The target is cobyrinic acid a,c-diamide synthase from Cyanophyceae, an enzyme of the cobalamin (vitamin B12) pathway; the sequence shown may be only one domain of it. Everything said here about structure or binding was computed by models, and none of it has been measured in a laboratory.

Target sequence: MIISFNNLKGGCGKSTSSVHICRYLLDKGYLVALVDSDSQATSSRWMEQLNEGIVKPKVFRLTDPDLIIDELPLIARNMDYTIIDGAGGLAEVQRATLLLADVVLIPIQPSFLDIDASEEMIKAVRRARTIRNGLPLAYTFLTRIVPNTLLLKDSLEFLKTFEDVPLLSTVIPQRQIAADVMGQGYTLFDEKSRPAKDLVKAYTNLFREVLDGSSHHSPS

The site was a patch of helices and short loops with two characters. F112, L113, I115, L150, L151 and F158 made it greasy, while D116, E119, E120, D154 and E157 ringed the grease with negative charge. K123 was a lone positive neighbour, and T161 and F162 lay at one edge.

The binder was an 86-residue minibinder with three helices.

Starting binder sequence: MEKEKDLYRFVILFELFVLEFVERIEEGASDEDLKEFFEFGMKFFKRRMRRKGLDREEVEEFIRKKYKDNPEKQELLLRFFRFLYN

Predicted structure:
Amino acid sequence: MIISFNNLKGGCGKSTSSVHICRYLLDKGYLVALVDSDSQATSSRWMEQLNEGIVKPKVFRLTDPDLIIDELPLIARNMDYTIIDGAGGLAEVQRATLLLADVVLIPIQPSFLDIDASEEMIKAVRRARTIRNGLPLAYTFLTRIVPNTLLLKDSLEFLKTFEDVPLLSTVIPQRQIAADVMGQGYTLFDEKSRPAKDLVKAYTNLFREVLDGSSHHSPS
Amino acid sequence: MEKEKDLYRFVILFELFVLEFVERIEEGASDEDLKEFFEFGMKFFKRRMRRKGLDREEVEEFIRKKYKDNPEKQELLLRFFRFLYN
Repeated sequence: MIISFNNLKGGCGKSTSSVHICRYLLDKGYLVALVDSDSQATSSRWMEQLNEGIVKPKVFRLTDPDLIIDELPLIARNMDYTIIDGAGGLAEVQRATLLLADVVLIPIQPSFLDIDASEEMIKAVRRARTIRNGLPLAYTFLTRIVPNTLLLKDSLEFLKTFEDVPLLSTVIPQRQIAADVMGQGYTLFDEKSRPAKDLVKAYTNLFREVLDGSSHHSPS
Repeated sequence: MEKEKDLYRFVILFELFVLEFVERIEEGASDEDLKEFFEFGMKFFKRRMRRKGLDREEVEEFIRKKYKDNPEKQELLLRFFRFLYN
């Protein structure tokens, strides 16, 4: 199963989400690959920096759209899950990802520019669905929520207008600990502080909503 | 129905911009920074109106209808929106 995190805007939590779904699935005993397709290499560097004894997926860096098309199916064939940390702003890399993913997750911050950019991402999904006869499954979710109920309310209201790319009900709050754990060689699952446990709970709810709600039946 | 969704999305997105502008004022942004953000927003929403085929009267009427019960927000949004035409 290929799950991709995509958005046209950087800094929206793609790498954090990608790293943490990998850990969630590894803890459940699945074979997991992480494909880092972003020019900043944040998720692959995160995996390299993990402290000894912390479980990690098999890691690949694919930033060329032709290599994504050629290699991603081969990587996924040997895995239960392949997680793609999608490139921000690279249309050819994003298009290659959308042609191959089973599920696309679109993290969005609650700002007018990030919300506007979500429309272009949704159009890209629709274009892929025309080519692939209705695939990929795709969802949006709000990340980096700061305490401002008006921005959150308007973001929810806007995103709910896209019935064909549903908004997930779980929101991911902004917490400094998410930035801190990478530098310490940890994931949020390895950190025992209250803020980390709250984020783990939020991410766990998000991943269950996607994986249980998608009900994706892989042929065996 | 597509036109009404475009009006709805435009007005929500415009409200997000106005809220972010007010937040920058409250955080003590400089007059130069506020001017740059405001001018960026005005160009952005002018372009969106052309792209979506929305006219001034349609948007203003939608703002009045959506915020019928909130006259302060209605007035604030209409004030900012009218700068597109100054």

In the starting model, helix 1 did most of the work. L13, L16 and F17 lay against the greasy patch, Y8 and R9 reached the E157–F162 end, and E20 hydrogen-bonded to the backbone of F112. Helix 2 added F37, F40, F44 and F45 around F112, with R48 and R51 paired to acids. Helix 3 contributed one salt bridge, from K66 to E157. This design was the first incumbent.

## Step 1: L16Y/F17L/R48K/K66Y

What happened to predicted binding with L16Y/F17L/R48K/K66Y was that it went down, by a large margin, so the starting design remained the incumbent. In that design, helix 1's L16 packed against F112, I115, L151 and D154, and its neighbour F17 against F112. On helix 2, R48 bridged D116 and E119, and on helix 3, K66 bridged E157. The model found no dependable placement for the variant, so there were no new contacts to compare. K66Y did remove a positive charge facing an acid, which may have hurt, but the four mutations cannot be separated.

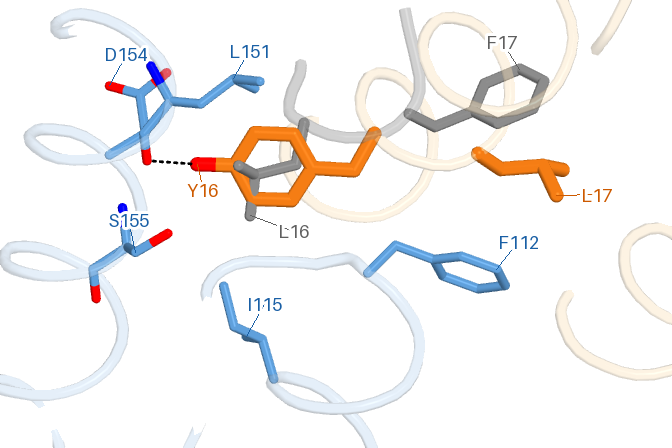
Close-up of L16Y and F17L near the target's F112, I115, L151, D154 and S155, with the old side chains gray, the new ones orange and the target's residues blue. These views use one predicted model apiece and draw its polar contacts as dashes; the text goes by what most predictions agree on, which may be fewer bonds.

## Step 2: F17H

Against the incumbent, the F17H variant was predicted to lose on affinity, and heavily; it was not carried forward. F17, on helix 1, had rested against the target's F112. With histidine there, the modelled binder sat differently on the target, and H17 made only slight contact with R95, outside the original site. Histidine is more polar than phenylalanine, so it was probably a poorer partner for F112. As a single mutation, this result belongs to position 17 alone.

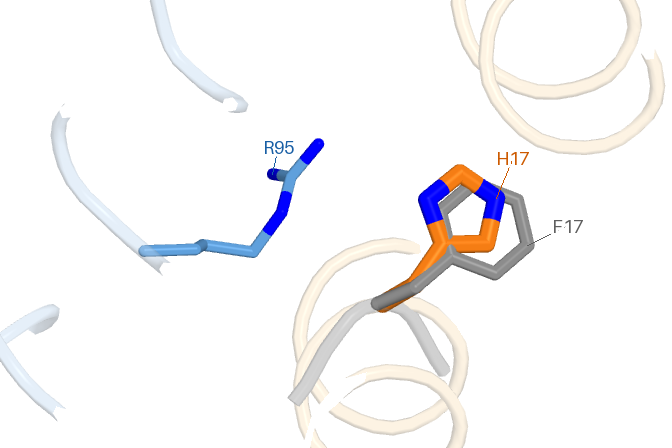
Close-up of F17H beside the target's R95, with the old binder laid onto the new pose.

## Step 3: F44I

The interface with the target after F44I was predicted to be more stable, by a large margin, and F44I became the new incumbent. F44, on helix 2, had packed against F112, L113 and D116; I44 kept F112 and D116 but lost L113. Elsewhere, L13 gained F158, while L19, E20 and F40 each lost a contact, and R9 came near the like-charged R126. On balance the contact list did not grow, so it does not explain the gain. One possibility is that the smaller isoleucine eased crowding among the aromatic rings near F112.

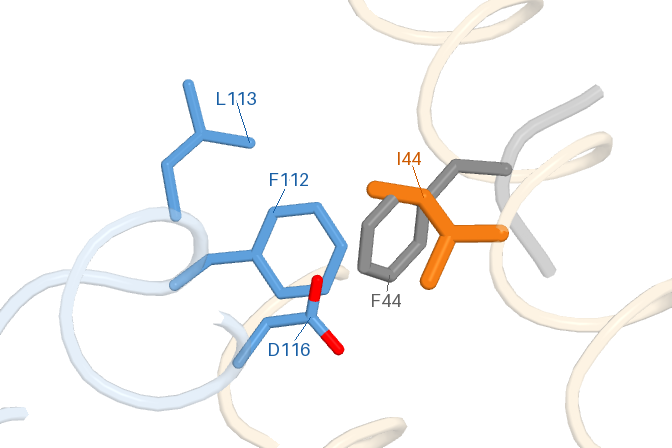
Close-up of F44I against the target's F112, L113 and D116.

## Step 4: R9N

What happened to predicted binding with R9N was that it went down, plainly though not drastically, and the incumbent kept R9. This helix 1 arginine had packed against F158, T161 and F162 and hydrogen-bonded to T161, including its backbone. N9 held on to F158, T161 and one hydrogen bond to T161, but lost F162 and the bond to the backbone. It also left the like-charged R126 behind, and K5 picked up a hydrogen bond to T161's backbone, yet neither made up the difference. The shorter side chain probably could not cover the same ground.

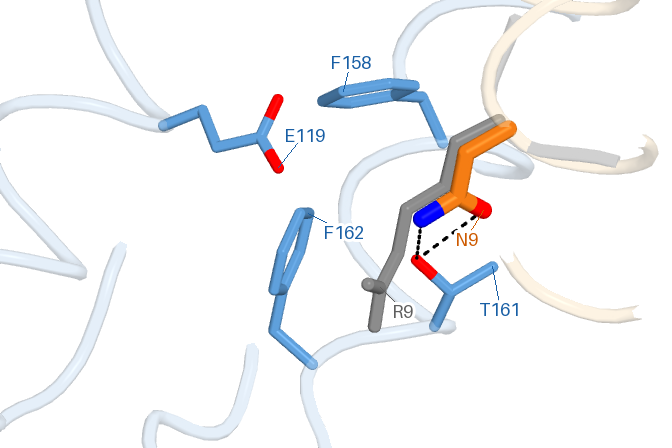
Close-up of R9N near the target's E119, F158, T161 and F162.

## Step 5: E15H

Against the incumbent, the E15H variant was predicted to tie on affinity, so the incumbent stood. E15, in the middle of helix 1, had lain against D154 with negative charge facing negative charge. H15 stayed against D154 and formed a hydrogen bond to it, while L19 and E20 regained contacts with L151 and S111. That looks like better chemistry on paper, but the prediction showed no clear benefit, and the contacts do not say why.

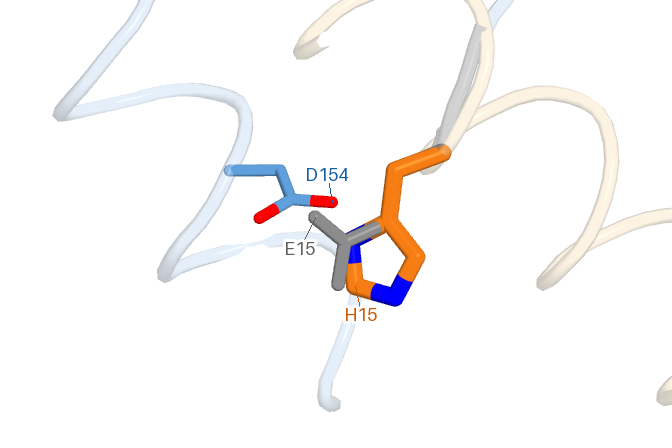
Close-up of E15H facing the target's D154.

## Step 6: Y8R/R9F/L19M/E20M

The interface with the target after Y8R/R9F/L19M/E20M was predicted to be much less stable, and the incumbent was unchanged. All four positions lie on helix 1. Y8 had hydrogen-bonded to E157, R9 had held T161, L19 had packed against L150, and E20 had hydrogen-bonded to the backbone of F112. No trustworthy pose emerged for the variant. R9F and E20M replaced polar side chains that were making hydrogen bonds with ones that cannot, a likely cost, though the set cannot be divided into individual effects.

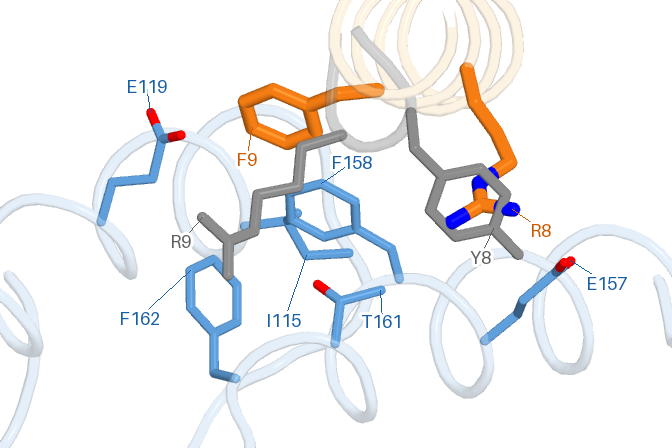
Close-up of Y8R and R9F near the target's I115, E119, E157, F158, T161 and F162.

## Step 7: Y8G/R9Y/L16Q/R48K

What happened to predicted binding with Y8G/R9Y/L16Q/R48K was that it went down sharply, and the incumbent held. Y8 had reached E157 and T161, R9 had gripped T161, L16 had filled the space by I115, L151 and D154, and R48 on helix 2 had bridged D116 and E119. The variant's placement was too uncertain to read. L16Q put a polar group in a mostly greasy spot, which plausibly contributed, but three other mutations came with it.

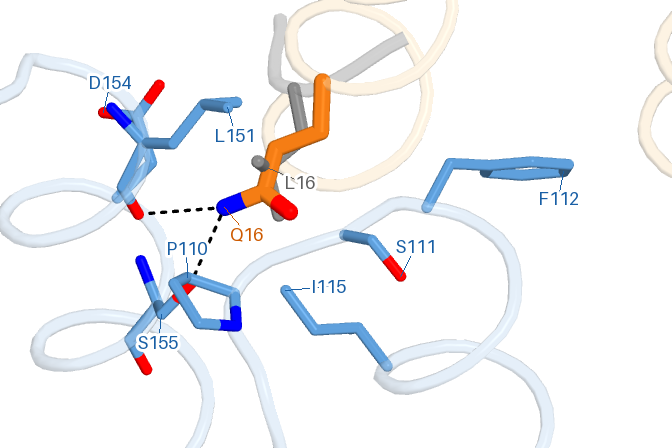
Close-up of L16Q among the target's P110, S111, F112, I115, L151, D154 and S155.

## Step 8: K5Q/L13V/E23K/R51A

Against the incumbent, the K5Q/L13V/E23K/R51A variant was predicted to lose on affinity by a clear margin, and it was set aside. On helix 1, Q5 grazed T161 much as K5 had, V13 kept F112 and F158 but lost I115 and D116, and K23 gave up E23's hydrogen bond to N148. On helix 2, A51 lost R51's position near the like-charged K123. L19 and E20 gained some packing. Valine is smaller than leucine, so the reduced reach at position 13 may have mattered, but this combination does not prove it.

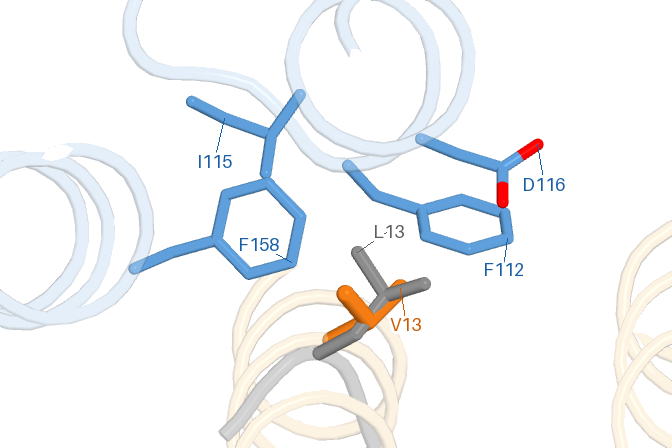
Close-up of L13V near the target's F112, I115, D116 and F158.

## Step 9: K65R

The interface with the target after K65R was predicted to be about as stable as before, and the incumbent was retained. Position 65, on helix 3, had no steady contact with the target as lysine and none as arginine. The swap also kept the positive charge, so a neutral result is what one would expect.

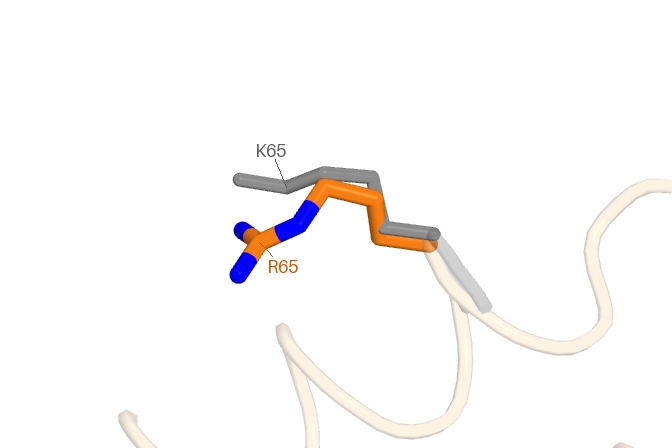
Close-up of K65R, with no target residue close enough to be drawn.

## Step 10: R9I/L13I/L16F/I44V

What happened to predicted binding with R9I/L13I/L16F/I44V was that it went down by a large margin, leaving the incumbent in place. Three of the mutations were on helix 1, where R9 had held T161, L13 had packed against F112, I115, D116 and F158, and L16 against I115, L151 and D154. The fourth was at I44 on helix 2, beside F112 and D116. The model could not settle the variant on the site. R9I removed both charge and hydrogen bonding, a probable loss, but blame cannot be shared out among the four.

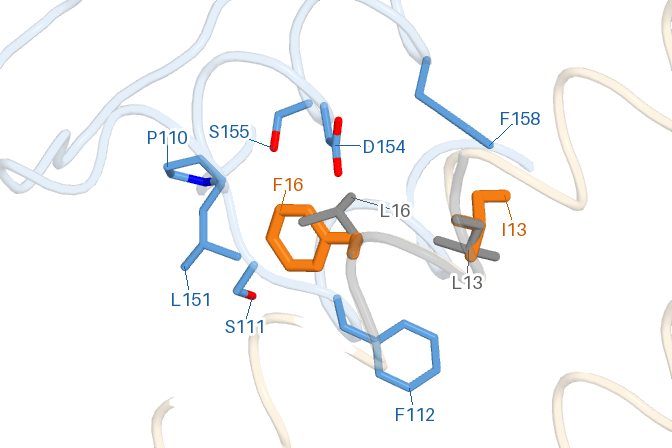
Close-up of L13I and L16F, laid onto the earlier design's pose, near the target's P110, S111, F112, L151, D154, S155 and F158.

## Step 11: R9N/L16W/G41W/F45E

Against the incumbent, the R9N/L16W/G41W/F45E variant was predicted to lose on affinity, and by a lot; the incumbent stayed. The modelled binder had moved to another part of the target. W16 lay against R95, L98, L99, A124, R127, A128 and I131, and N9 against I69. On helix 2, W41 and E45 had no steady contact, whereas F45 had packed against F112 and G41 had just reached it. Tryptophan's bulk may have suited the original spot badly, but R9N was already unfavorable alone, and the other mutations were never tested apart.

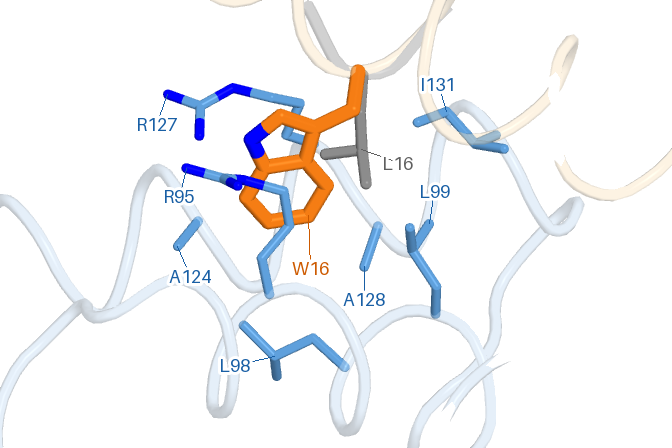
Close-up of L16W among the target's R95, L98, L99, A124, R127, A128 and I131, with the old binder laid onto the new pose.

## Step 12: Y8L/E15H/L16M/K68R

The interface with the target after Y8L/E15H/L16M/K68R was predicted to be more stable, a clear gain, and this variant became the new incumbent. On helix 1, L8 only skimmed E157 and T161 and lost Y8's hydrogen bond. H15 hydrogen-bonded to D154, and M16 kept I115, L151 and D154 while adding S111 and F112. K68R, in a loop, touched nothing before or after. Methionine's long, flexible, greasy side chain may have suited the patch, though E15H had tied alone and no single mutation here can claim the gain.

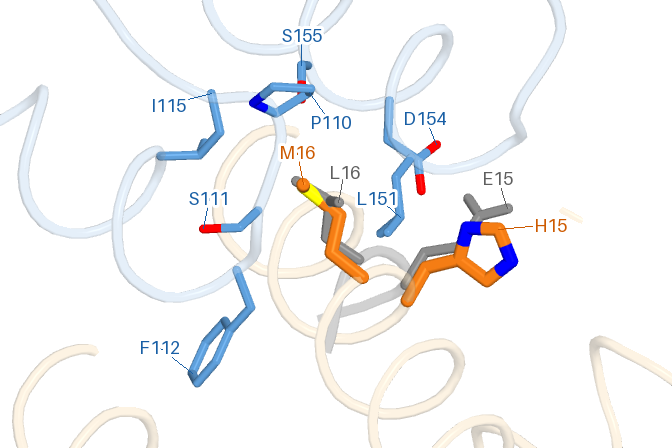
Close-up of E15H and L16M near the target's P110, S111, F112, I115, L151, D154 and S155.

## Step 13: E20Q

What happened to predicted binding with E20Q was that it stayed put, so E20 was kept. This helix 1 side chain had hydrogen-bonded to the backbone of F112 and packed against F112 and L151. Q20 kept that hydrogen bond and L151, exchanging the packing on F112 for S111. Glutamine is close to glutamate in size but uncharged, which suggests that the charge itself counted for little here.

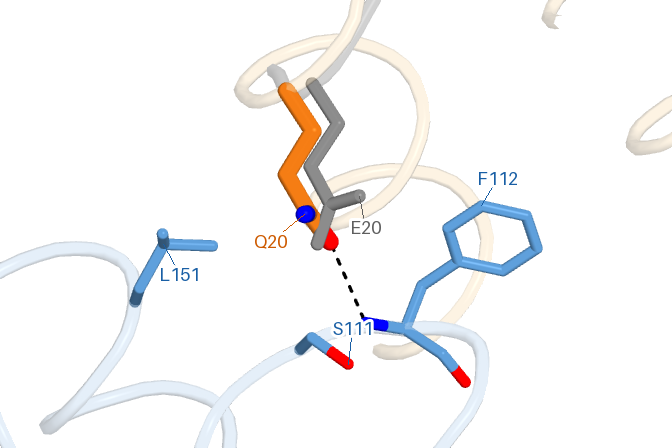
Close-up of E20Q near the target's S111, F112 and L151.

## Step 14: L19E

Against the incumbent, the L19E variant was predicted to tie on affinity, and the incumbent kept its leucine. L19, on helix 1, had packed against L150 and L151; E19 kept only a faint touch on L150. Trading a greasy side chain for a charged one would normally be costly between leucines, so this position probably contributed little.

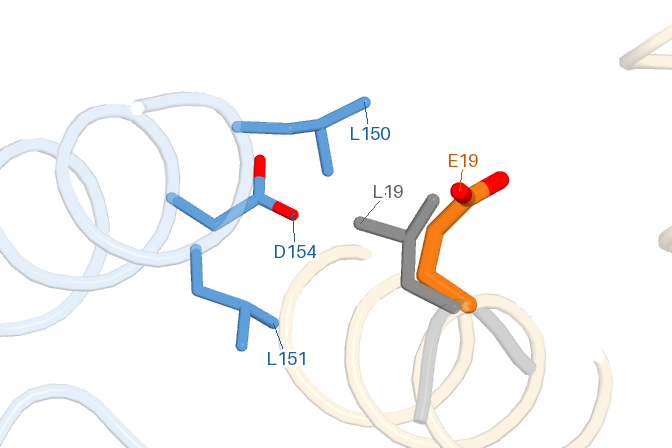
Close-up of L19E near the target's L150, L151 and D154.

## Step 15: I12N/L13I/M16S/F37V

The interface with the target after I12N/L13I/M16S/F37V was predicted to be far less stable, and the incumbent was not replaced. On helix 1, I12 had packed against D154, E157 and F158, L13 against I115, D116 and F158, and M16 against five residues from S111 to D154. F37, on helix 2, had met F112. No reliable pose was found. Together the mutations made the binder's face smaller and more polar, which probably weakened its hold on the greasy patch, though the share of each is unknown.

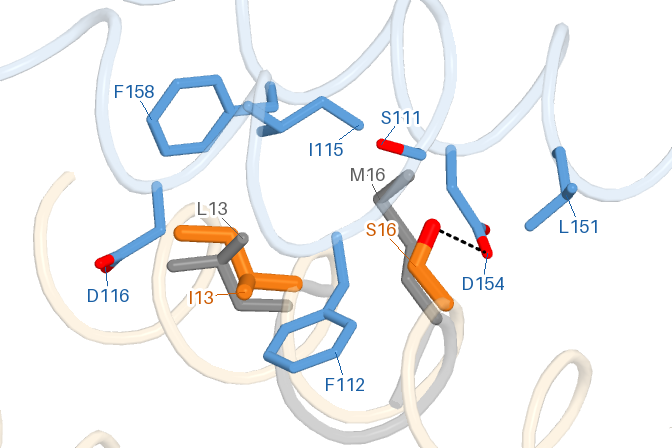
Close-up of L13I and M16S near the target's S111, F112, I115, D116, L151, D154 and F158.

## Step 16: K5T/R9I/L13F/G41W

What happened to predicted binding with K5T/R9I/L13F/G41W was that it went down heavily, and the incumbent remained. K5 had only skimmed T161 and E163, and G41 on helix 2 had only skimmed F112. R9 had hydrogen-bonded to T161, and L13 had packed against I115, D116 and F158. The variant had no dependable pose. Isoleucine could not replace arginine's hydrogen bonds, a plausible part of the loss, but the other three mutations may have shared in it.

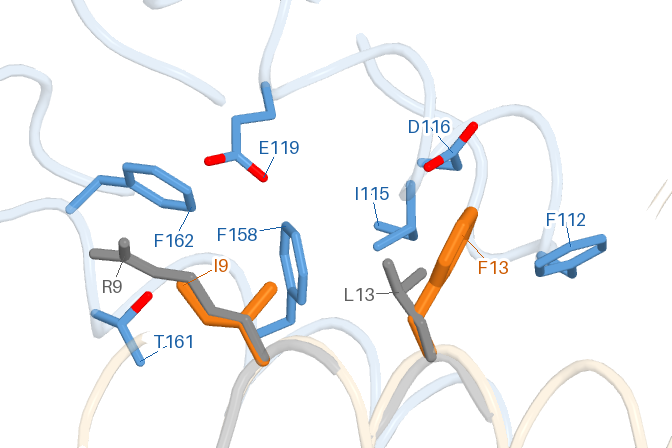
Close-up of R9I and L13F, laid onto the earlier design's pose, near the target's F112, I115, D116, E119, F158, T161 and F162.

## Step 17: F45L

Against the incumbent, the F45L variant was predicted to tie on affinity, so F45 stayed. On helix 2, both F45 and L45 packed against F112, although F37 lost its own contact with that residue. Leucine is greasy but not aromatic, so an aromatic ring did not seem essential at this position.

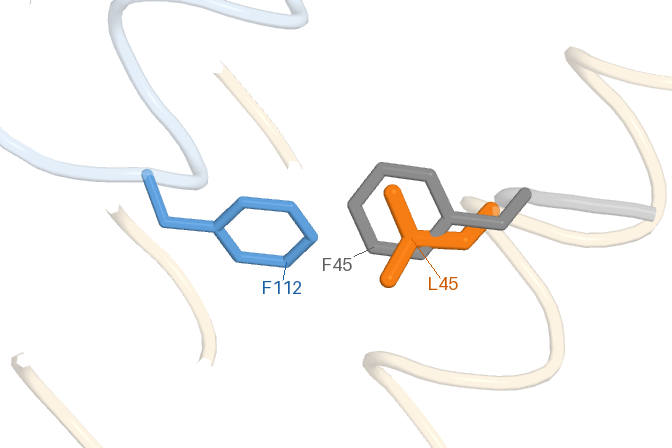
Close-up of F45L against the target's F112.

## The final design

The best design was the incumbent from step 12, which carried F44I and Y8L/E15H/L16M/K68R. It was predicted to bind far better than the starting binder, with a confidently modelled interface.

Final binder sequence: MEKEKDLLRFVILFHMFVLEFVERIEEGASDEDLKEFFEFGMKIFKRRMRRKGLDREEVEEFIRKKYRDNPEKQELLLRFFRFLYN

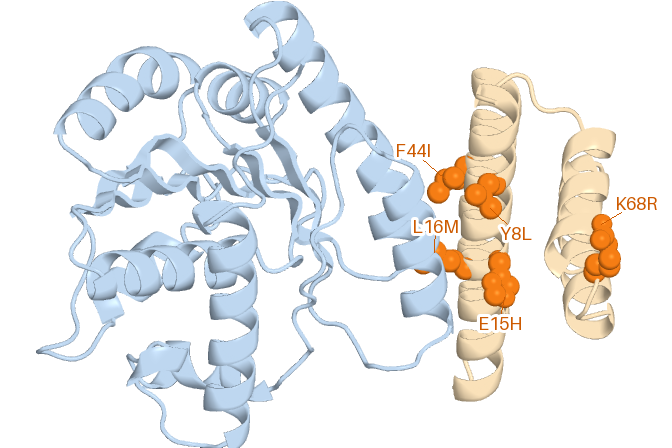
The whole final complex, with the target pale blue, the binder pale orange and the side chains that differ from the start as orange spheres.

## What this target wants from a binder

The predictions favor a greasy strip on helix 1, set against F112, I115, L151 and F158. F17 has the clearest support, since histidine alone was very costly there. At position 16 methionine sat in the best design, while every set carrying tyrosine, glutamine, phenylalanine, tryptophan or serine fared far worse; at 13, the sets replacing leucine also lost. Both patterns are suggestive, because other mutations always came along.

At the T161 edge, the predictions favor a long, hydrogen-bonding arginine at position 9: asparagine alone was worse, and every set that replaced R9 lost. On helix 2, isoleucine at 44 was strongly preferred to phenylalanine, while 45 accepted leucine as readily as phenylalanine. R48, R51, K52 and K66 form salt bridges with the target's acids in the final model, so positive charge there makes sense, though none was tested alone.

Positions 15, 19, 20 and 65 tolerated the single mutations tried. The main things to avoid are a polar side chain at 17 and a shortened one at 9, along with, more tentatively, several simultaneous changes to the helix 1 strip.